# Reshaping a nanobody against a RelE/ParE family toxin

The target was a type II toxin-antitoxin system RelE/ParE family toxin from Raoultibacter: MTVVKRTGTFNENVLAKVDSIRVLNEIERKIILLETVPSLGANDLPASIQHRFGTNVRRIVCPPFLIIYEYFEDADVVIVYDLIHGRQAY

The starting binder was a nanobody: QVQLVESGGGLVQAGGSLRLSCAASGFTGDIPLMAWYRQAPGKEREWVAAIVSIDSETRYADSVKGRFTISRDNAKNTVYLQMNSLKPEDTAVYYCNVYGRGPSGGRSSYWGQGTQVTVSA

In silico complex, binder last:
């Protein structure tokens, strides 16, 4: 199926920012869903995020966080770039 | 200025081997995925192989599995395509593709000029 890879930045931010087992489990559940529904996230990110990550990134909301990822359709690969707080997306 | 320079194409008999190279320069930050595509005359460009920078995970089109190997030199931002057991249907212009960040900071899809591979019967 779709291969999902996490960057070091994503992994570091999960460890640094997520202090709830319930939120951690929800993040992991969403990442697992990308193996079967790689287009799950929305592509309506603010320009500030697009400058950081590119115009082809998508987001999944996992309150209070956003999971920022990109789907490379031809290779069927998802790369999960970052976990950012929703208030810092502006 | 972003540059992608392919090399290593040529004429080879069926059953032979070629190794293609693509040197990437001018990108800022990491390149998450590098790929090879090919285009035969009168056909649409098709994906051949990809390599993920994070852990060198490789992906292949079904038509080349077991015959082609993609690899990367992490130090040089250079990707390779080792093509073995070549067939006449592998005849095409081969393109390097990088989705990455150029000097202006935006991510975009970049393509090389291509290198011709011709496999004779």
């Amino acid at each position: 199926m779709t291969v999902v890879k996490r960057t070091g930045t994503f992994n570091e931010n999960v460890l640094a920012k997520v202090d709830s087992i319930r939120v951690l489990n929800e993040i992991e559940r969403k990442i697992i869903l990308l193996e079967t529904v790689p287009s799950l996230g929305a592509n309506d990110l603010p320009a500030s995020i697009q400058h950081r990550f590119g115009t082809n990134v998508r987001r999944i909301v996992c309150p209070p966080f956003l999971i920022i990822y990109e789907y490379f359709e031809d290779a069927d690969v998802v790369i999960v770039y970052d976990l950012i707080h929703g208030r810092q997306a502006y | 200025q972003v540059q992608l320079v392919e090399s290593g194409g040529g004429l080879v008999q069926a059953g032979g081997s070629l190794r293609l190279s693509c040197a990437a320069s001018g990108f800022t930050g990491d390149i998450p995925l590098m790929a090879w595509y090919r285009q035969a005359p009168g056909k649409e460009r098709e994906w051949v192989a990809a390599i993920v920078s994070i852990d060198s995970e490789t992906r292949y089109a079904d038509s080349v599995k077991g015959r082609f190997t993609i690899s990367r030199d992490n130090a040089k931002n250079t990707v390779y395509l080792q093509m073995n057991s070549l067939k006449p249907e592998d005849t095409a212009v081969y393109y390097c593709n990088v989705y990455g960040r150029g000097p202006s900071g935006g991510r975009s899809s970049y393509w090389g000029q291509g290198t011709q591979v011709t496999v004779s019967a």

Residues are numbered sequentially along each chain, not by an antibody scheme. All structures and effects on binding were computed, not measured.

The site lay mainly on the toxin's strands. The binder's CDR1 and CDR2 loops covered a hydrophobic patch of toxin Phe72, Val77, Ile79 and Tyr81, while its Asp55 and Glu57 paired with toxin Lys5. Framework Tyr37 and Trp47 met toxin Asp74, and CDR3 reached toxin Glu70, Phe72 and the helical residues Arg52 and Phe53. Each mutant was built on and compared with the best design so far, called the reference.

## 1. A50I+R101L

With A50I+R101L, the modeled complex seemed far more loosely bound. Binder Ala50 had grazed toxin Ala75, and binder Arg101 had hydrogen-bonded to the backbone of toxin Arg52. Leucine's side chain cannot make that bond, but without a reliable pose the cause remained uncertain.

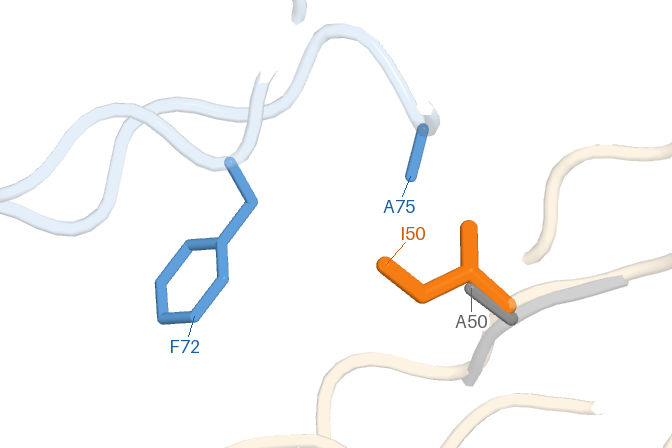
A50I overlaid on the earlier pose near toxin Phe72 and Ala75, with the old side chain gray, the new one orange and toxin residues blue. Dashes in these pictures mark polar contacts in a single prediction; the text goes by what most predictions agree on, which may be fewer bonds.

## 2. P32L+P103G

Upon P32L+P103G, the complex was predicted to form more readily, and this mutant became the reference. Binder Leu32 kept proline's contact with toxin Tyr81 but not Ile79; position 103 had no steady contact before or after. Elsewhere, binder Arg59 gained a salt bridge to toxin Asp76, Tyr99 a hydrogen bond to toxin Glu70, and Gly106 a backbone hydrogen bond to toxin His51, although some packing on toxin Val77 and Phe53 disappeared. Removing two prolines may have let the loops settle differently.

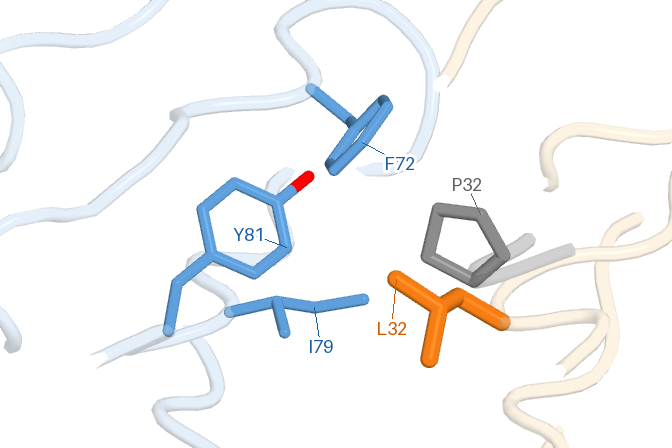
P32L beside toxin Phe72, Ile79 and Tyr81.

## 3. E57Q+S104L

The modeled complex suggested that E57Q+S104L left binding about unchanged, so the reference stood. Binder Gln57 lost glutamate's salt bridge to toxin Lys5 but lay against toxin Val3 and Lys5, while binder Leu104 found no steady partner. The charge at 57 therefore appeared dispensable.

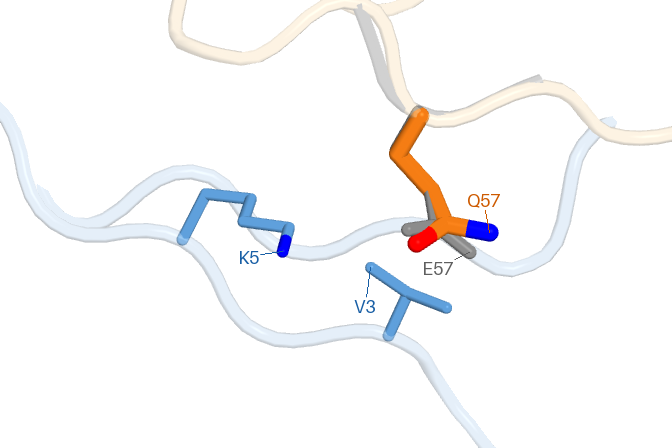
E57Q beside toxin Val3 and Lys5.

## 4. V52I+Y99K

After V52I+Y99K, predicted affinity held, and the pair was not adopted. Binder Ile52 kept valine's contact with toxin Val77 and also reached toxin Lys5. Binder Lys99 stayed against toxin Phe72 but lost tyrosine's hydrogen bond to toxin Glu70. A gain and a loss may have canceled.

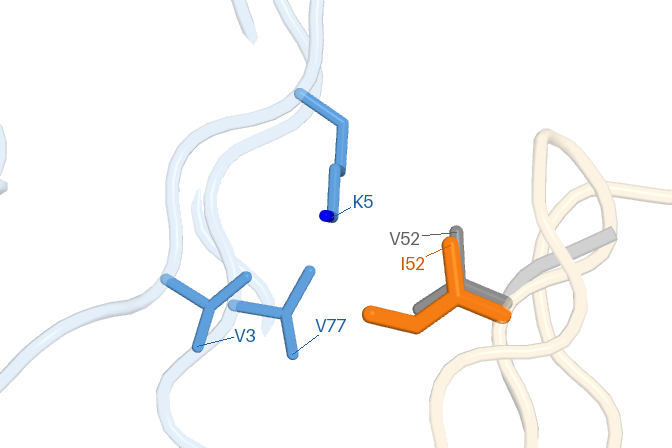
V52I beside toxin Val3, Lys5 and Val77.

## 5. V52K+Y99R

Against the target, the V52K+Y99R mutant was predicted to perform far worse than the reference and could not be placed reliably. Binder Val52 had rested on toxin Val77, and Tyr99 on toxin Glu70 and Phe72. A positive charge at 52, beside a hydrophobic residue and near toxin Lys5, was a plausible cause.

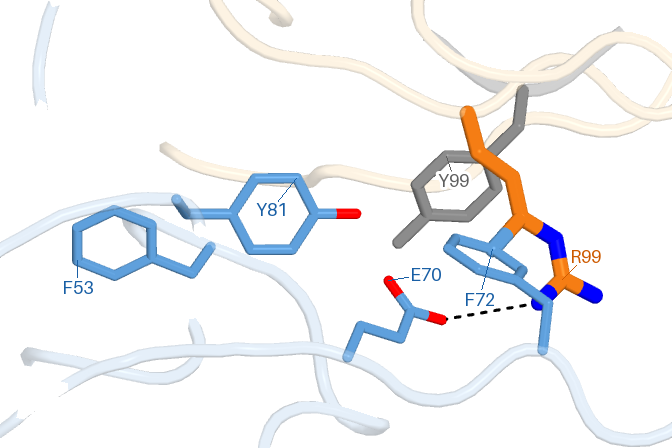
Y99R with toxin Phe53, Glu70, Phe72 and Tyr81.

## 6. L33V+E57Y

The computed interaction of the L33V+E57Y mutant lost strength against the reference. Binder Val33 still met toxin Phe72. Binder Tyr57 spread over toxin Val3, Lys5 and Val77 but gave up the salt bridge, and binder Arg59 lost its own bridge to toxin Asp76 along with its packing. The ring may have crowded this arginine aside.

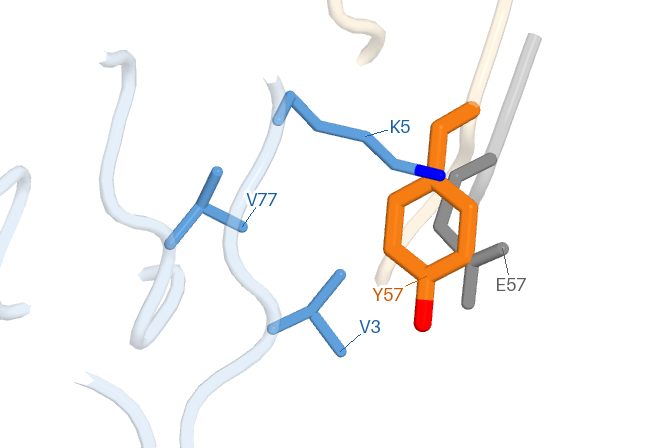
E57Y beside toxin Val3, Lys5 and Val77.

## 7. L33F+D55W

With L33F+D55W, the modeled complex seemed much more loosely bound, with no dependable pose. Binder Leu33 had touched toxin Phe72, and binder Asp55 had formed a salt bridge with toxin Lys5. Replacing that small acid with a bulky, neutral ring probably hurt, although the pair did not isolate it.

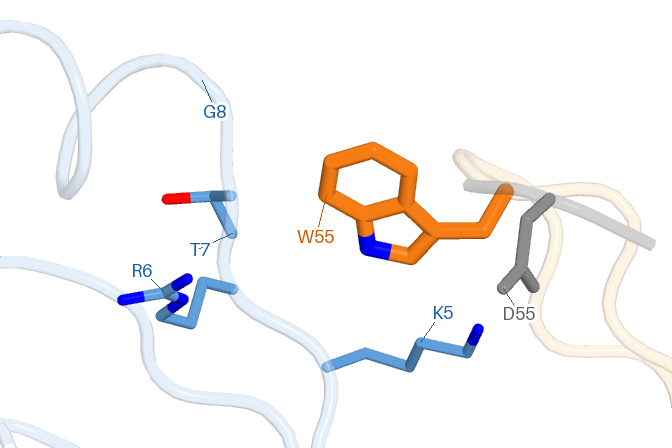
D55W with toxin Lys5, Arg6, Thr7 and Gly8.

## 8. S104F+R107S

Upon S104F+R107S, the complex was predicted to form less readily. Binder Arg107 had lain against toxin Tyr81, whereas serine only brushed toxin Phe53 and Gly54. Binder Phe104 supplied no steady contact in return. Serine was presumably too short to cover the tyrosine ring.

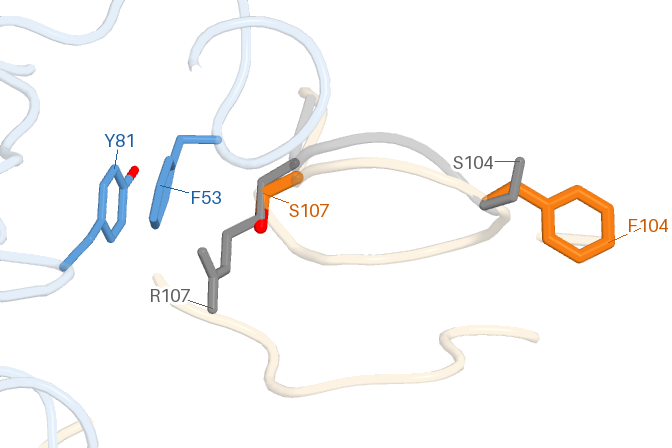
S104F+R107S with toxin Phe53 and Tyr81.

## 9. G106S+R107L

The modeled complex suggested that G106S+R107L loosened binding. Binder Ser106 lost glycine's backbone hydrogen bond to toxin His51, while binder Leu107 kept toxin Tyr81 and added Phe53. Binder Arg101 also came close to toxin Arg52, so repulsion may have offset the extra packing.

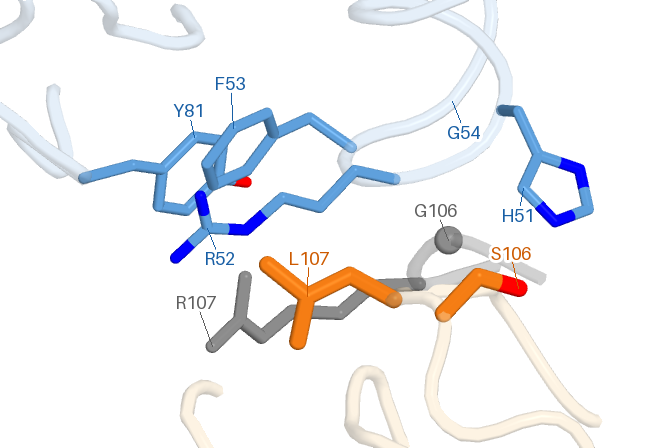
G106S+R107L with toxin His51, Arg52, Phe53 and Tyr81.

## 10. D55G+Y99R

As a result of D55G+Y99R, predicted affinity decreased. Binder Gly55 lost the salt bridge to toxin Lys5, while binder Arg99 replaced tyrosine's hydrogen bond to toxin Glu70 with a salt bridge. The backbone bond to toxin His51 also vanished. The new charge pair apparently did not repay these losses.

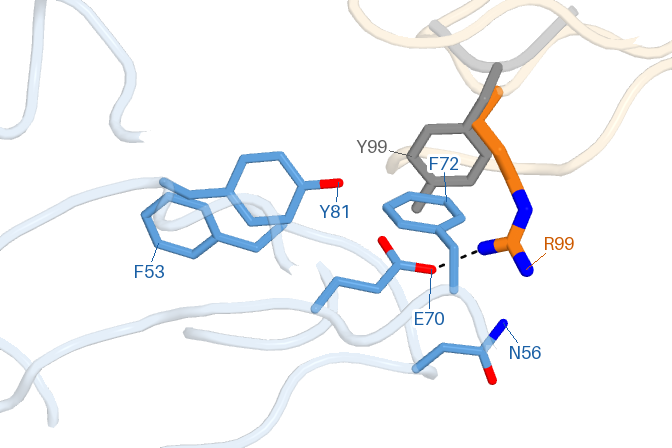
Y99R with toxin Phe53, Glu70, Phe72 and Tyr81.

## 11. V52I+G106P

Against the target, the V52I+G106P mutant was predicted to perform better, and it became the reference. Binder Ile52 again added toxin Lys5 to its contact with toxin Val77. Binder Pro106 exchanged the backbone hydrogen bond for light contacts with toxin Gln50, His51 and Gly54, so that bond was evidently not essential. Fuller packing at 52, a stiffer CDR3, or both could explain the gain.

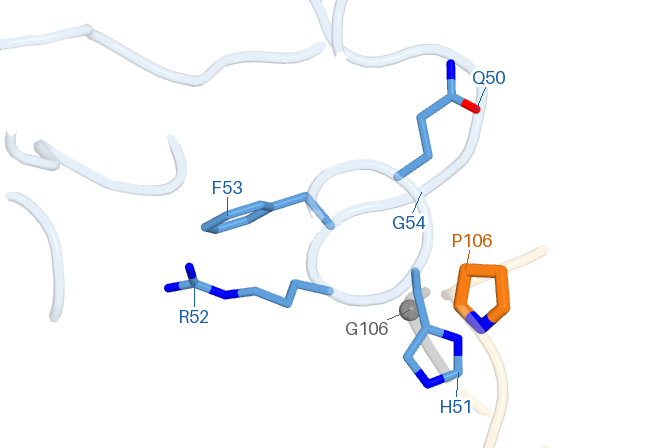
G106P beside toxin Gln50 through Gly54.

## 12. E57Y+G102P

The computed interaction of the E57Y+G102P mutant was weaker than that of the reference. Binder Tyr57 still touched toxin Val3 and Lys5 but formed no salt bridge, and binder Ile52 lost its contact with that lysine. Position 102 had no steady partner either way, so any cost of proline was probably conformational.

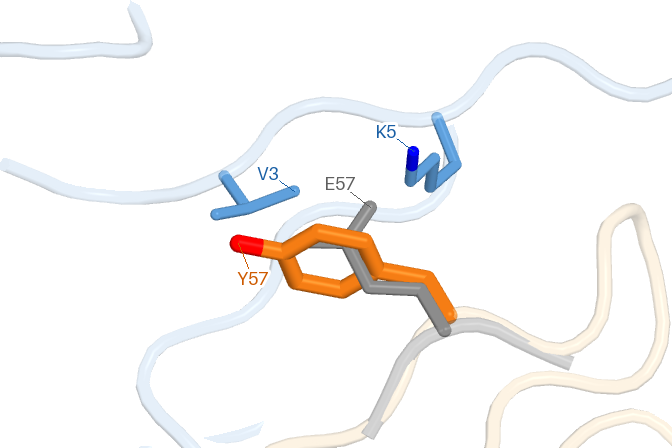
E57Y beside toxin Val3 and Lys5.

## 13. A50S+S104T

With A50S+S104T, the modeled complex seemed about as tightly bound, and the reference was retained. Binder Ser50 grazed toxin Ala75 as alanine had, and binder Thr104 gained only a faint contact with toxin His51. These marginal positions seemed to tolerate conservative changes.

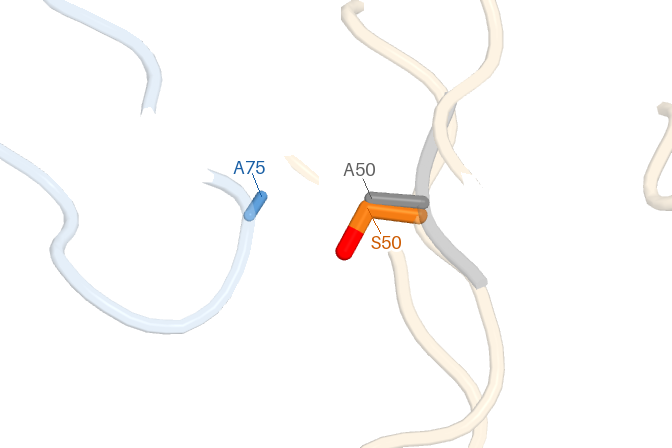
A50S beside toxin Ala75.

## 14. I52D+I54Y

Upon I52D+I54Y, the complex was predicted to form far less readily, and no trustworthy pose emerged. Binder Ile52 had sat against toxin Lys5 and Val77, whereas binder Ile54 had only skimmed the surface. Both charges tried at 52 had now accompanied large losses, suggesting a need for hydrophobicity, though neither was tested alone.

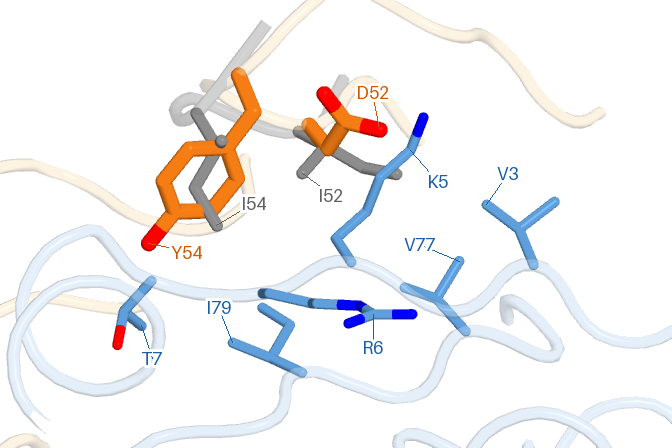
I52D+I54Y with toxin Lys5, Thr7, Val77 and Ile79.

## 15. L32V+L33F

The modeled complex suggested that L32V+L33F did not appreciably alter binding, and neither change was kept. Binder residue 32 moved from toxin Tyr81 to Phe72 and Ile79, while residue 33 stayed on toxin Phe72. Binder Ile54 gained packing on toxin Ile79, but binder Arg59 lost its salt bridge. Tolerance of Phe33 here pointed toward D55W as the main liability in mutant 7.

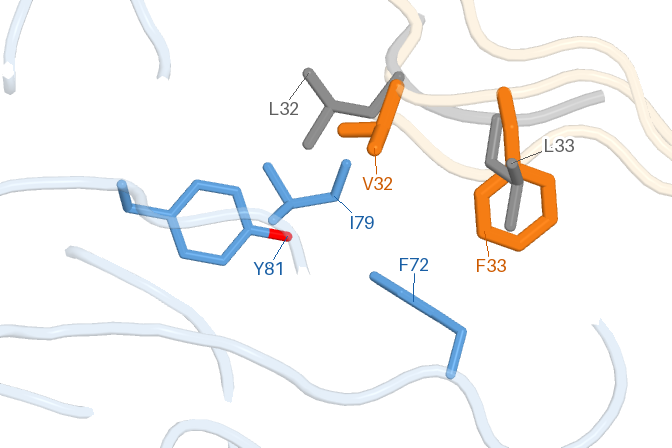
L32V+L33F beside toxin Phe72, Ile79 and Tyr81.

## 16. L33I+Y99F

The computed interaction of the L33I+Y99F mutant gained strength, making it the reference. Both new side chains remained against toxin Phe72, and binder Pro106 gained packing on toxin Phe53. Removing tyrosine's hydroxyl cost the hydrogen bond to toxin Glu70, suggesting that nonpolar fit mattered more here.

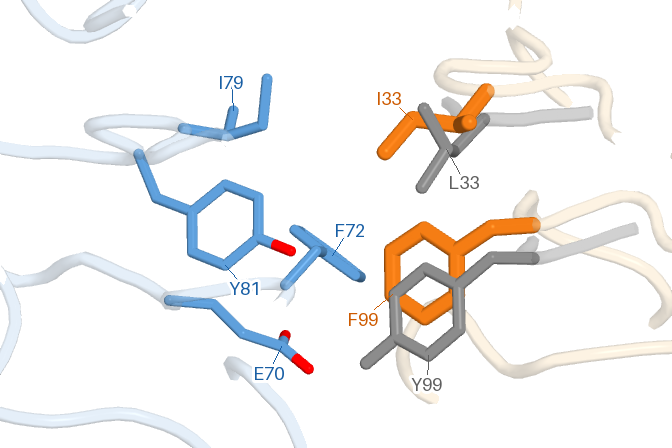
L33I+Y99F beside toxin Glu70, Phe72, Ile79 and Tyr81.

## 17. E57Y+F99K

As a result of E57Y+F99K, predicted affinity fell sharply. Binder Lys99 kept toxin Phe72 and gained a salt bridge to toxin Glu70, but binder Tyr57 lost the bridge to toxin Lys5. Binder Arg59 also left toxin Val3 and Val77, as in mutant 6, and Pro106 left toxin Phe53. Again, a new charge pair did not appear to compensate.

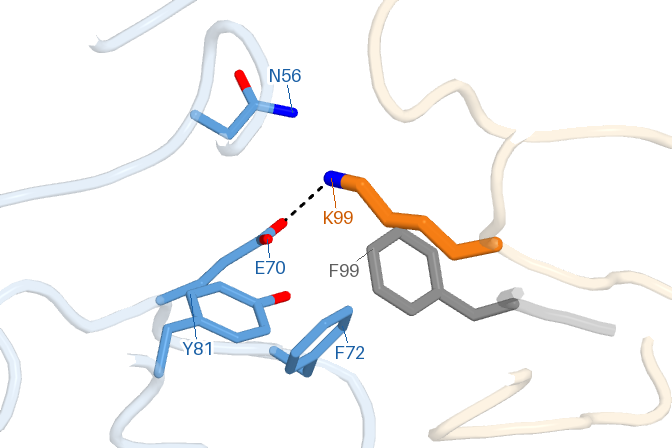
F99K with toxin Asn56, Glu70, Phe72 and Tyr81.

## 18. R101L+G102P

Against the target, the R101L+G102P mutant was predicted to perform far worse than the reference. Binder Leu101 lost arginine's faint contact with toxin Arg52. Binder Pro102 settled on toxin Phe53 and Tyr81, but Pro106 came away from toxin Phe53 and Gly54, suggesting an unfavorable rearrangement of CDR3.

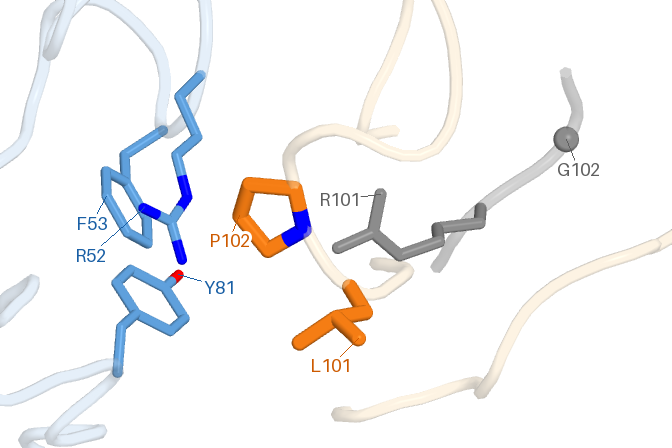
R101L+G102P near toxin Arg52, Phe53 and Tyr81, with the old binder overlaid on the new pose.

## 19. F99K+G102P

With F99K+G102P, the modeled complex seemed far more loosely bound. Binder Lys99 still met toxin Phe72, and binder Pro102, like glycine, had no steady partner. Binder Pro106 again lost toxin Phe53 and Gly54. Every mutant containing G102P had fared worse, so the loop may need glycine's flexibility there.

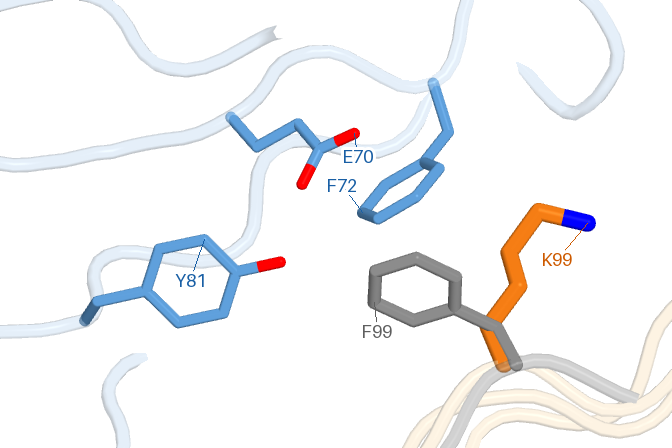
F99K beside toxin Glu70, Phe72 and Tyr81.

## What the toxin wants from a binder

The best design was mutant 16, carrying P32L+L33I+V52I+Y99F+P103G+G106P, with a confidently modeled interface and far better predicted binding than the start: QVQLVESGGGLVQAGGSLRLSCAASGFTGDILIMAWYRQAPGKEREWVAAIISIDSETRYADSVKGRFTISRDNAKNTVYLQMNSLKPEDTAVYYCNVFGRGGSGPRSSYWGQGTQVTVSA

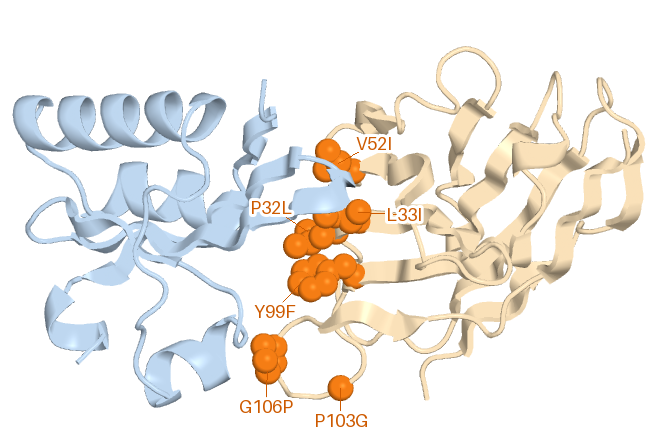
The final complex, with the toxin pale blue, the binder pale orange and side chains that differ from the start as orange spheres.

The predictions favored a hydrophobic center, with binder Leu32 on toxin Tyr81, Ile33 and Phe99 on toxin Phe72, and Ile52 on toxin Val77 and Lys5. Around it, they favored keeping the binder's acidic Asp55 and Glu57 beside toxin Lys5, although glutamine was tolerated at 57. Binder Arg59 paired with toxin Asp76, and Tyr37 and Trp47 met toxin Asp74, but these three were never varied. In CDR3, the preferred combination was glycine at 102 and 103, proline at 106 against the toxin's helix, and the long Arg107 on toxin Tyr81.

Because changes came in pairs, individual preferences remain inferences. The predictions argued against charge at binder position 52, loss of the acid at 55, tyrosine at 57, leucine at 101 and proline at 102. No mutant that gained a salt bridge from position 99 to toxin Glu70 improved; the favored design kept a nonpolar ring there, against toxin Phe72.